# Tuning a nanobody against a VapC toxin

The target is a VapC family toxin from an Actinomycetota type II toxin-antitoxin system.

Target sequence: MARTLDEGRLILNPVVYSEVSVGFASIESLDEALPPEDYEREDVPFEAAFLAGKAFLAYRKRGGEKRSPLPDFFIGAHAAVRKYRLLTRDTTRYRAYFPTVELIAP

Starting nanobody: EVQLVESGGGLVQPGGSLRLSCVGSGRTYFLFPMGWYRQAPGQEPEFLARIRLRGTAEYADSVKGRFTISRDLAKSTVYLQMDYLKPEDTAVYYCNAGLGADGPAAWGQGTQVTVSS

Predicted complex (target, then binder):
Amino acid sequence: MARTLDEGRLILNPVVYSEVSVGFASIESLDEALPPEDYEREDVPFEAAFLAGKAFLAYRKRGGEKRSPLPDFFIGAHAAVRKYRLLTRDTTRYRAYFPTVELIAP
Amino acid sequence: EVQLVESGGGLVQPGGSLRLSCVGSGRTYFLFPMGWYRQAPGQEPEFLARIRLRGTAEYADSVKGRFTISRDLAKSTVYLQMDYLKPEDTAVYYCNAGLGADGPAAWGQGTQVTVSS
Repeated sequence: MARTLDEGRLILNPVVYSEVSVGFASIESLDEALPPEDYEREDVPFEAAFLAGKAFLAYRKRGGEKRSPLPDFFIGAHAAVRKYRLLTRDTTRYRAYFPTVELIAP
Repeated sequence: EVQLVESGGGLVQPGGSLRLSCVGSGRTYFLFPMGWYRQAPGQEPEFLARIRLRGTAEYADSVKGRFTISRDLAKSTVYLQMDYLKPEDTAVYYCNAGLGADGPAAWGQGTQVTVSS
């Protein structure tokens, strides 16, 4: 997940939102849990989508075969393009494919 | 998916203290505000406290001044410090992530607190 520490804002993109939504029956319930006043929503820029595709290609060349791991590449690319710090405990893949992104692992 | 496990419950004398822990896991755990609720037999669940990711805490009037919620993100743990416990505090205590209208993203299994002499 992308986060800026300077303002204390948390940045959610549609990919992170989708992952979170699995645990909720309705948009209304999810919006109550992640209110807009605490979480800023930002679309994935097309530049980040392109970078995610290139990261996925590198992943496939290392023996990765499935298309389903692509969500992490969108998240990492979004942070890389916008120069956000990324809040995650899954640090290995992000370090491998987005080494310029500063990771915050709580 | 978020999973929560409570611990720290037990038997304590009136006026005593307990510290409950709620350990969270899952890829999205860090996004949610966390809360504590309790339920005594035959009663509706009662909200006790909630802490936002930024650390702002909210308390039910019934426990203000006696209960303190805190969060250690590095340990993926939310705590409920309970002081000056009374017999009416006897209940099963639950932690909760991301409470919404249709139910939360996750509840723990509960930990029993019993206050009696």

Residues are numbered sequentially along each chain, without an antibody numbering scheme. All structures and outcomes here come from computed predictions, not measured affinities.

The site combined acidic target residues (E19, D38, D72), hydrophobic ones (V20, F24, L87) and the basic R89. The nanobody initially met it with all three CDR loops and some framework. Mutations were made to the running best, beginning with the starting design.

## Trial 1

Against the target, F30->K, A101->Y and D102->S made for a worse predicted binder. Binder F30 in CDR1 had rested against the target's L87, R89 and P106, while CDR3's A101 and D102 hydrogen-bonded to target E32, S26 and S29. No reliable pose emerged, though lysine beside R89 could plausibly be repelled.

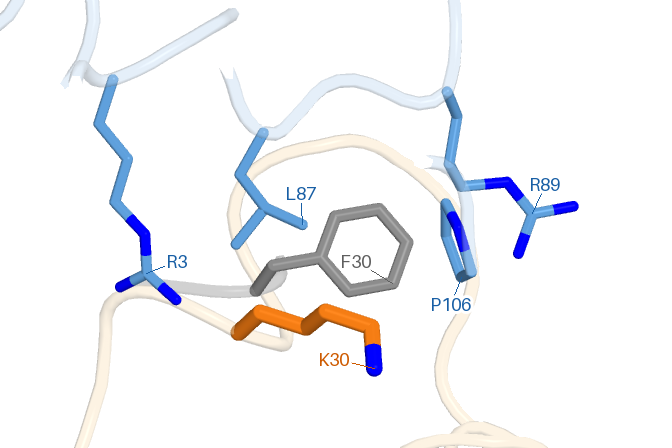
F30->K near target L87, R89 and P106, with the old side chain gray, the new one orange and target residues blue. The close-ups each come from a single predicted structure, whose polar contacts are dashed; the text goes by what most predictions agree on, which may be fewer bonds.

## Trial 2

The variant with T28->H, F30->Y and R54->A had higher predicted affinity and became the running best. In CDR1, H28 kept threonine's contact with target V20 and added a hydrogen bond to E19. Binder Y30 stayed against the target's L87 and P106, now hydrogen-bonding to the L87 backbone. CDR2 position 54 only grazed the target either way. Rings that both pack and hydrogen-bond may suit this surface, but no mutation was tested alone.

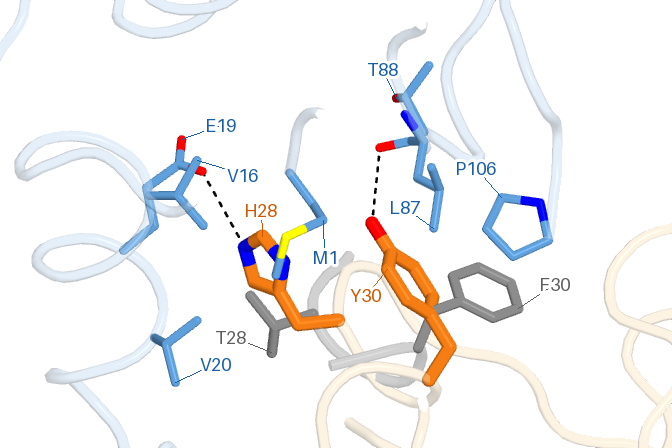
F30->Y and T28->H with target E19, V20, L87 and P106.

## Trial 3

With G26->P, L31->A and R52->K, modelled affinity seemed far lower than the running best's. Binder G26 had only brushed target R89, but L31 lay against M1 and R52 formed a salt bridge with D38. The variant could not be placed confidently. Proline may have strained CDR1, or the shorter side chains may have lost their reach.

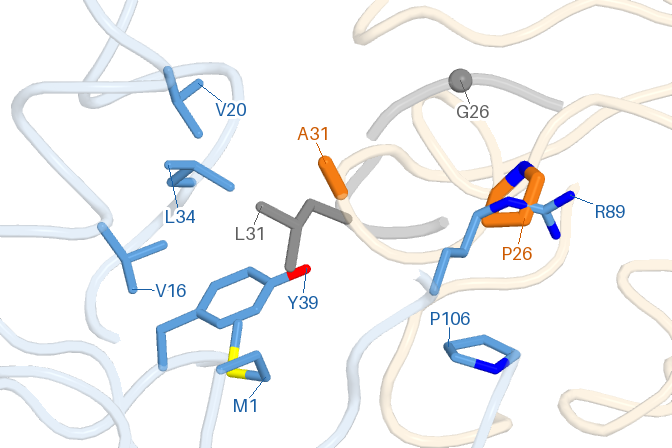
L31->A and G26->P, laid onto the earlier pose, near target M1, Y39 and R89.

## Trial 4

Y29->K, L53->F and D102->P produced a much worse predicted binder. Binder Y29 had leaned on target R89 and P106, L53 on L10, and D102 on S29. No dependable pose remained to explain the drop, although this mutation set again put a lysine near R89.

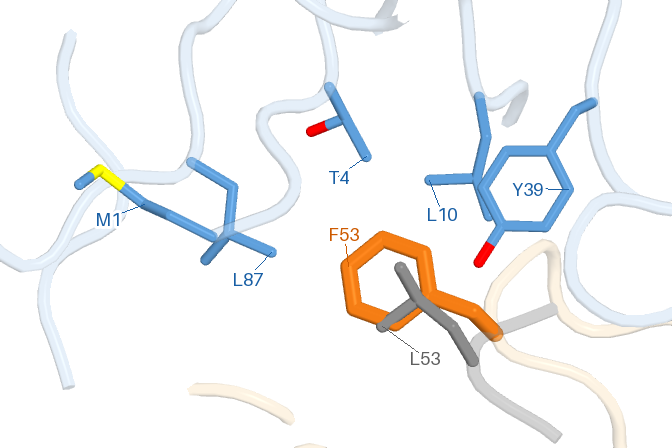
L53->F among target L10, Y39 and L87.

## Trial 5

For R27->L, D102->Q and P104->I, computed affinity fell below the running best's. Binder R27 had formed salt bridges with target E19 and D72, which leucine cannot do. In CDR3, D102 had touched target S29, and P104 had lain against G23 and F24. With the new pose uncertain, the lost charge is only a suspect.

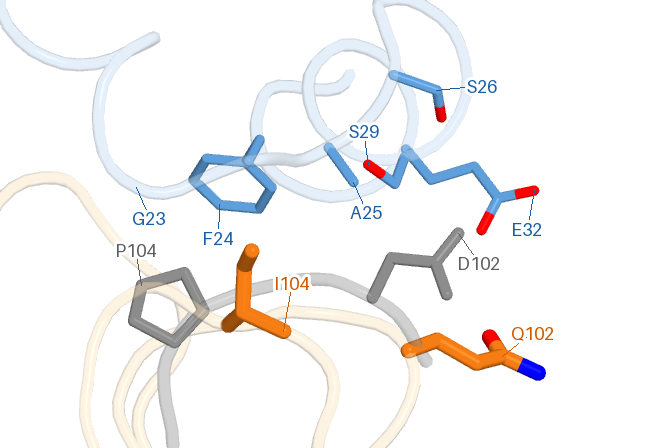
P104->I and D102->Q beside target G23, F24 and S29.

## Trial 6

A101->K and A105->S appeared to raise predicted affinity greatly, and both were carried forward. Neither CDR3 alanine had held a steady contact in the running best. K101 now formed a salt bridge with target E32, while S105 stayed out of contact. Elsewhere, binder H28 reached target V16, and L31 settled against Y39. The charge pair is an attractive explanation, but the mutations were never separated.

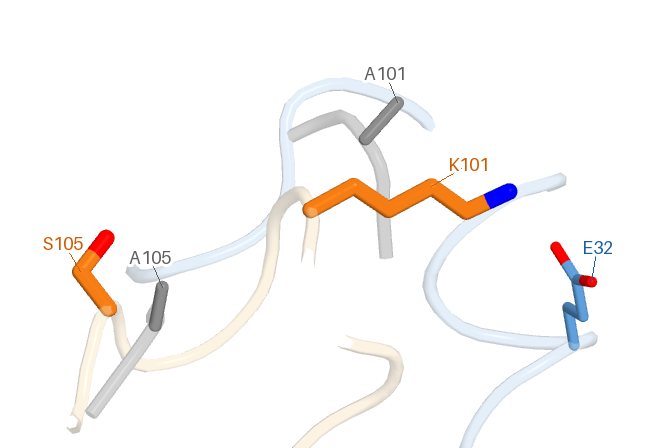
A101->K and A105->S with target E32, the old binder laid onto the new pose.

## Trial 7

L53->P, T56->K and A57->T, all in CDR2, made for a far worse predicted binder. Binder L53 had touched the target's L10, Y39 and L87, and proline no longer reached L87. Positions 56 and 57 had no steady contact before or after. The pose shifted, breaking binder R27's salt bridge to target D72 and H28's hydrogen bond to E19.

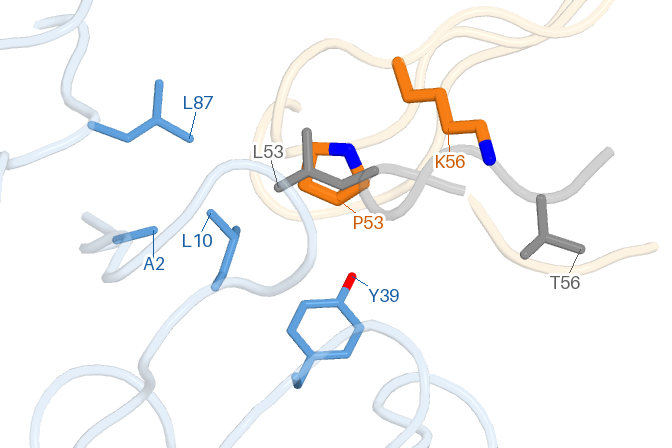
L53->P and T56->K near target L10, Y39 and L87.

## Trial 8

The F32->M, R52->W and G103->F variant had much lower predicted affinity than the running best. Binder M32 kept phenylalanine's contact with target F24 but lost V20. Binder R52 and G103 had hydrogen-bonded to the backbones of target A33 and G23, whereas their aromatic replacements merely rested there. Bulk was apparently a poor trade for those bonds.

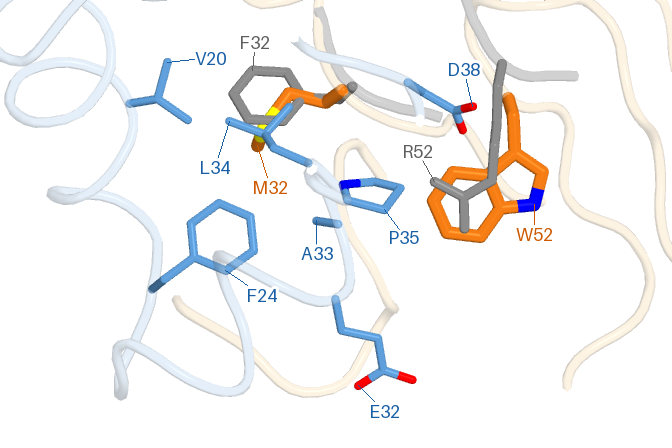
R52->W and F32->M around target V20, F24 and A33.

## Trial 9

With just L53->P and T56->K, expected affinity again looked far lower. Binder P53 lost target L87, K56 found no steady partner, and the shifted pose cost H28 its hydrogen bond to target E19. Trial 7's drop therefore did not require A57->T, though the remaining pair was still unresolved.

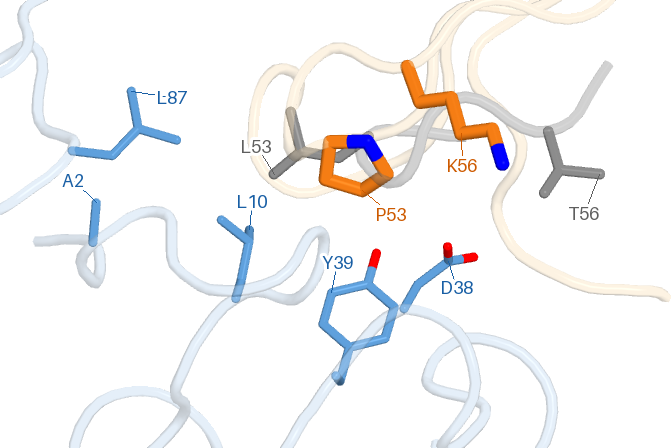
L53->P and T56->K with target L10, D38, Y39 and L87.

## Trial 10

Y29->F, Y30->R and L53->P gave a worse predicted binder. Binder F29 lost tyrosine's contacts with target R89 and P106. R30 hydrogen-bonded to the backbones of target T88 and I104, but brought a positive charge close to R89, probably at a cost. Binder P53 traded target L87 for D38, and as the pose moved, F32 left target V20 and F24.

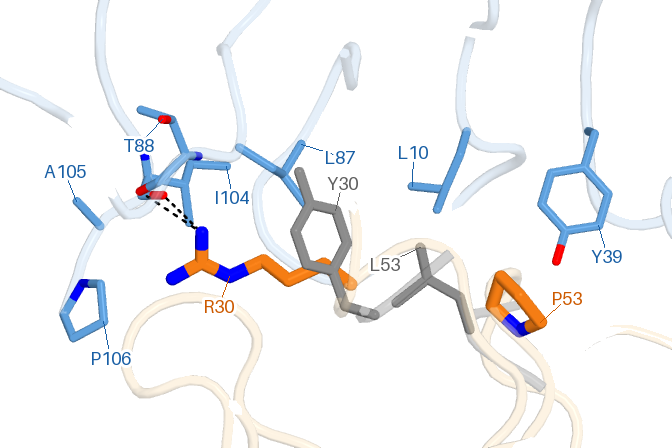
Y30->R and L53->P with target L10, Y39, L87, T88 and I104.

## Trial 11

For Y29->V, L31->V and R52->N, computed affinity was far below the running best's. Binder V29 only skimmed target R89, and V31 kept its backbone hydrogen bond to Y39 but no longer packed there. N52 hydrogen-bonded to target D38 instead of A33, and binder K101 lost its salt bridge to E32. The valines were probably too short to replace the original packing.

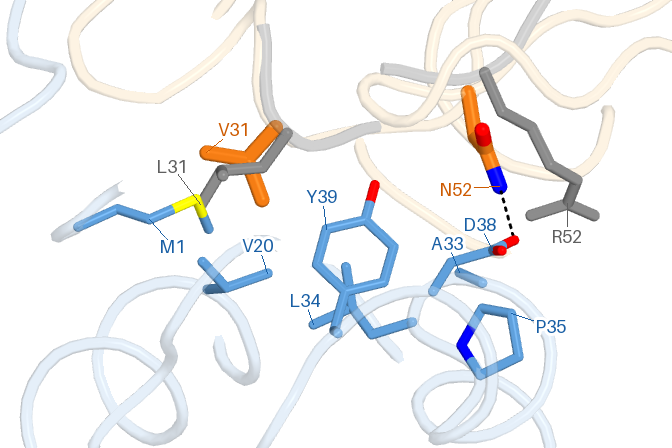
L31->V and R52->N near target M1, A33, D38 and Y39.

## Trial 12

R27->Y, Y30->V and L31->F seemed to lower modelled affinity sharply. Binder R27 had paired with target E19, D72 and D90, Y30 had hydrogen-bonded to L87, and L31 had packed against Y39. No trustworthy pose was found, but tyrosine lacks arginine's charge and valine lacks tyrosine's hydroxyl.

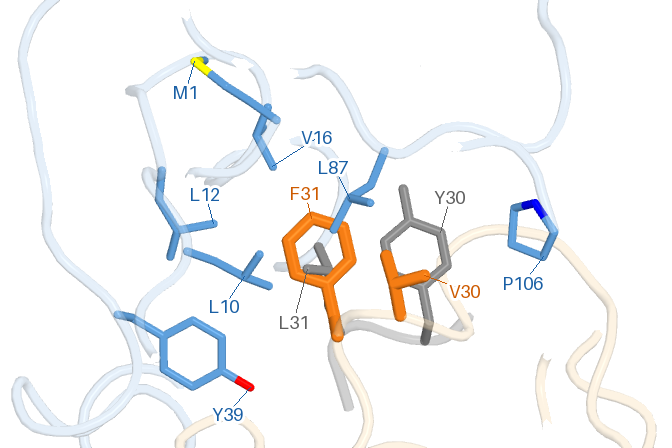
L31->F and Y30->V near target Y39, L87 and P106.

## Trial 13

H28->L, R52->E and K101->E made for a much worse predicted binder. Leucine could not reproduce binder H28's hydrogen bond to target E19. The charge reversals put glutamates where the binder had approached target D38 and E32. Repulsion is plausible, though no reliable pose was available to support it.

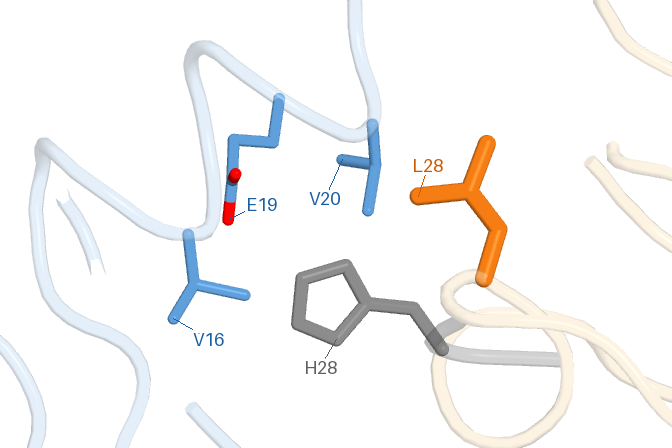
H28->L, laid onto the earlier pose, beside target V16, E19 and V20.

## Trial 14

The H28->T, Y30->F and A54->R variant had far lower predicted affinity than the running best. It undid trial 2, removing the binder groups that hydrogen-bonded to target E19 and L87 and restoring a long side chain where A54 touched D38. Its pose was uncertain, but the result supported trial 2's mutations as a set.

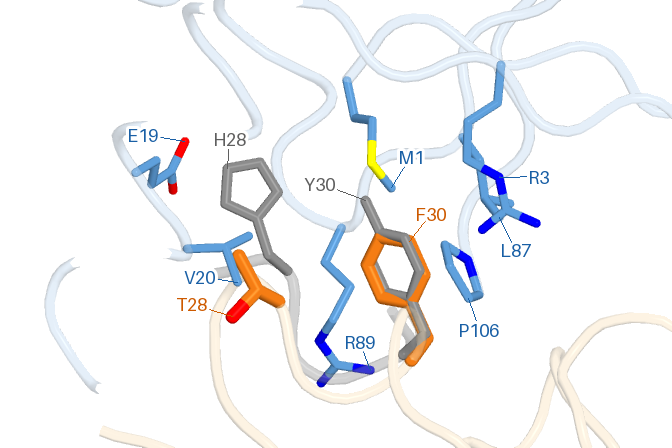
Y30->F and H28->T with target E19, V20, L87 and R89.

## Trial 15

With M34->V, L53->P and E58->K, predicted affinity appeared higher, and this variant became the running best. Binder positions 34 and 58 had no steady contact before or after, while P53 kept target L10 and Y39 but lost L87. In the shifted pose, binder Y30 gained packing against target T88 and R89, and Y29 let go of P106. These contacts do not clearly explain the gain. Since proline also appeared in three weaker predicted binders, its effect may depend on the accompanying mutations.

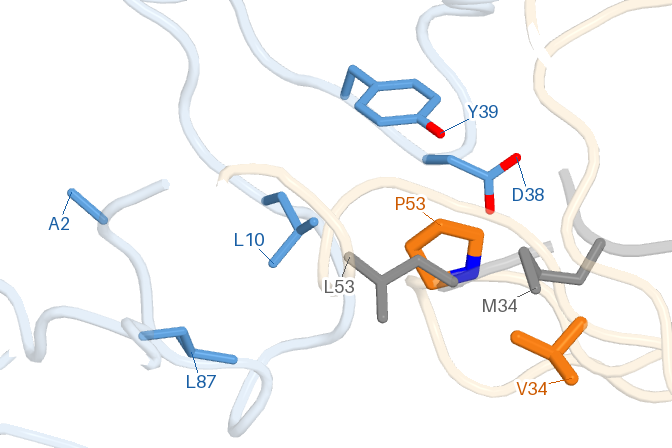
L53->P and M34->V with target L10, D38, Y39 and L87.

## Trial 16

A54->Y and L99->I yielded a worse predicted binder. Binder A54 had sat against target G8 and D38. Tyrosine spread along target D6 through L10 and hydrogen-bonded to the T4 backbone, but left D38, while binder P53 lost target Y39. In CDR3, I99 kept leucine's contact with target F24 but lost A33. The added surface apparently did not repay these losses.

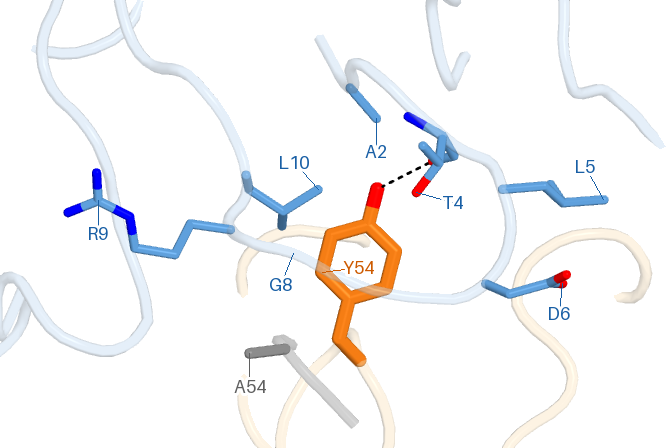
A54->Y beside target T4, D6, G8, R9 and L10.

## The final design

The overall best came from trial 15 and carried T28->H, F30->Y, M34->V, L53->P, R54->A, E58->K, A101->K and A105->S. It was predicted to bind far better than the start, with moderate confidence in the interface.

Final sequence: EVQLVESGGGLVQPGGSLRLSCVGSGRHYYLFPVGWYRQAPGQEPEFLARIRPAGTAKYADSVKGRFTISRDLAKSTVYLQMDYLKPEDTAVYYCNAGLGKDGPSAWGQGTQVTVSS

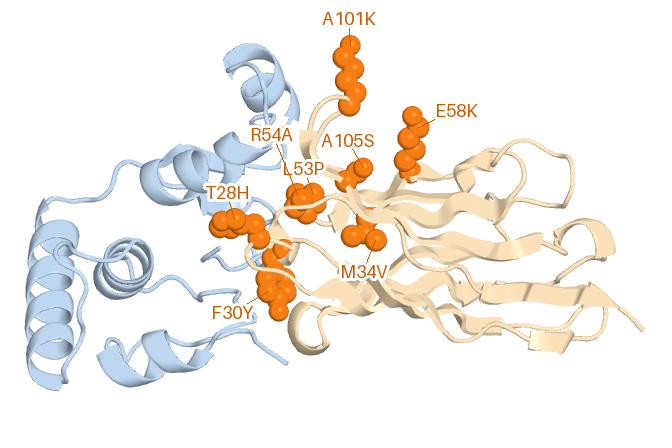
The final complex, with the target pale blue, the binder pale orange and side chains that differ from the start as orange spheres.

## What this target wants

The predictions favor an interface built around CDR1: arginine at 27 for the target's E19 and D72, histidine at 28 to hydrogen-bond with E19 and cover V16 and V20, tyrosine at 30 against L87 through R89, and leucine at 31 against L12 and Y39.

In CDR2, they favor arginine at 52 for target D38, leucine or (in the right context) proline at 53 against L10 and Y39, and a small residue at 54. In CDR3, L99 and P104 cover target F24, and D102 hydrogen-bonds to S29. Lysine at 101 came with a large predicted gain, although its salt bridge was not among the final contacts. Framework residues G24 and S76 hydrogen-bond to target R89, and L73 rests against L87.

The predictions disfavor positive charges at binder 29 or 30 near target R89, acids facing E32 or D38, an uncharged residue at 27, and smaller side chains at 29 through 31. Because every trial combined mutations, these preferences remain inferences.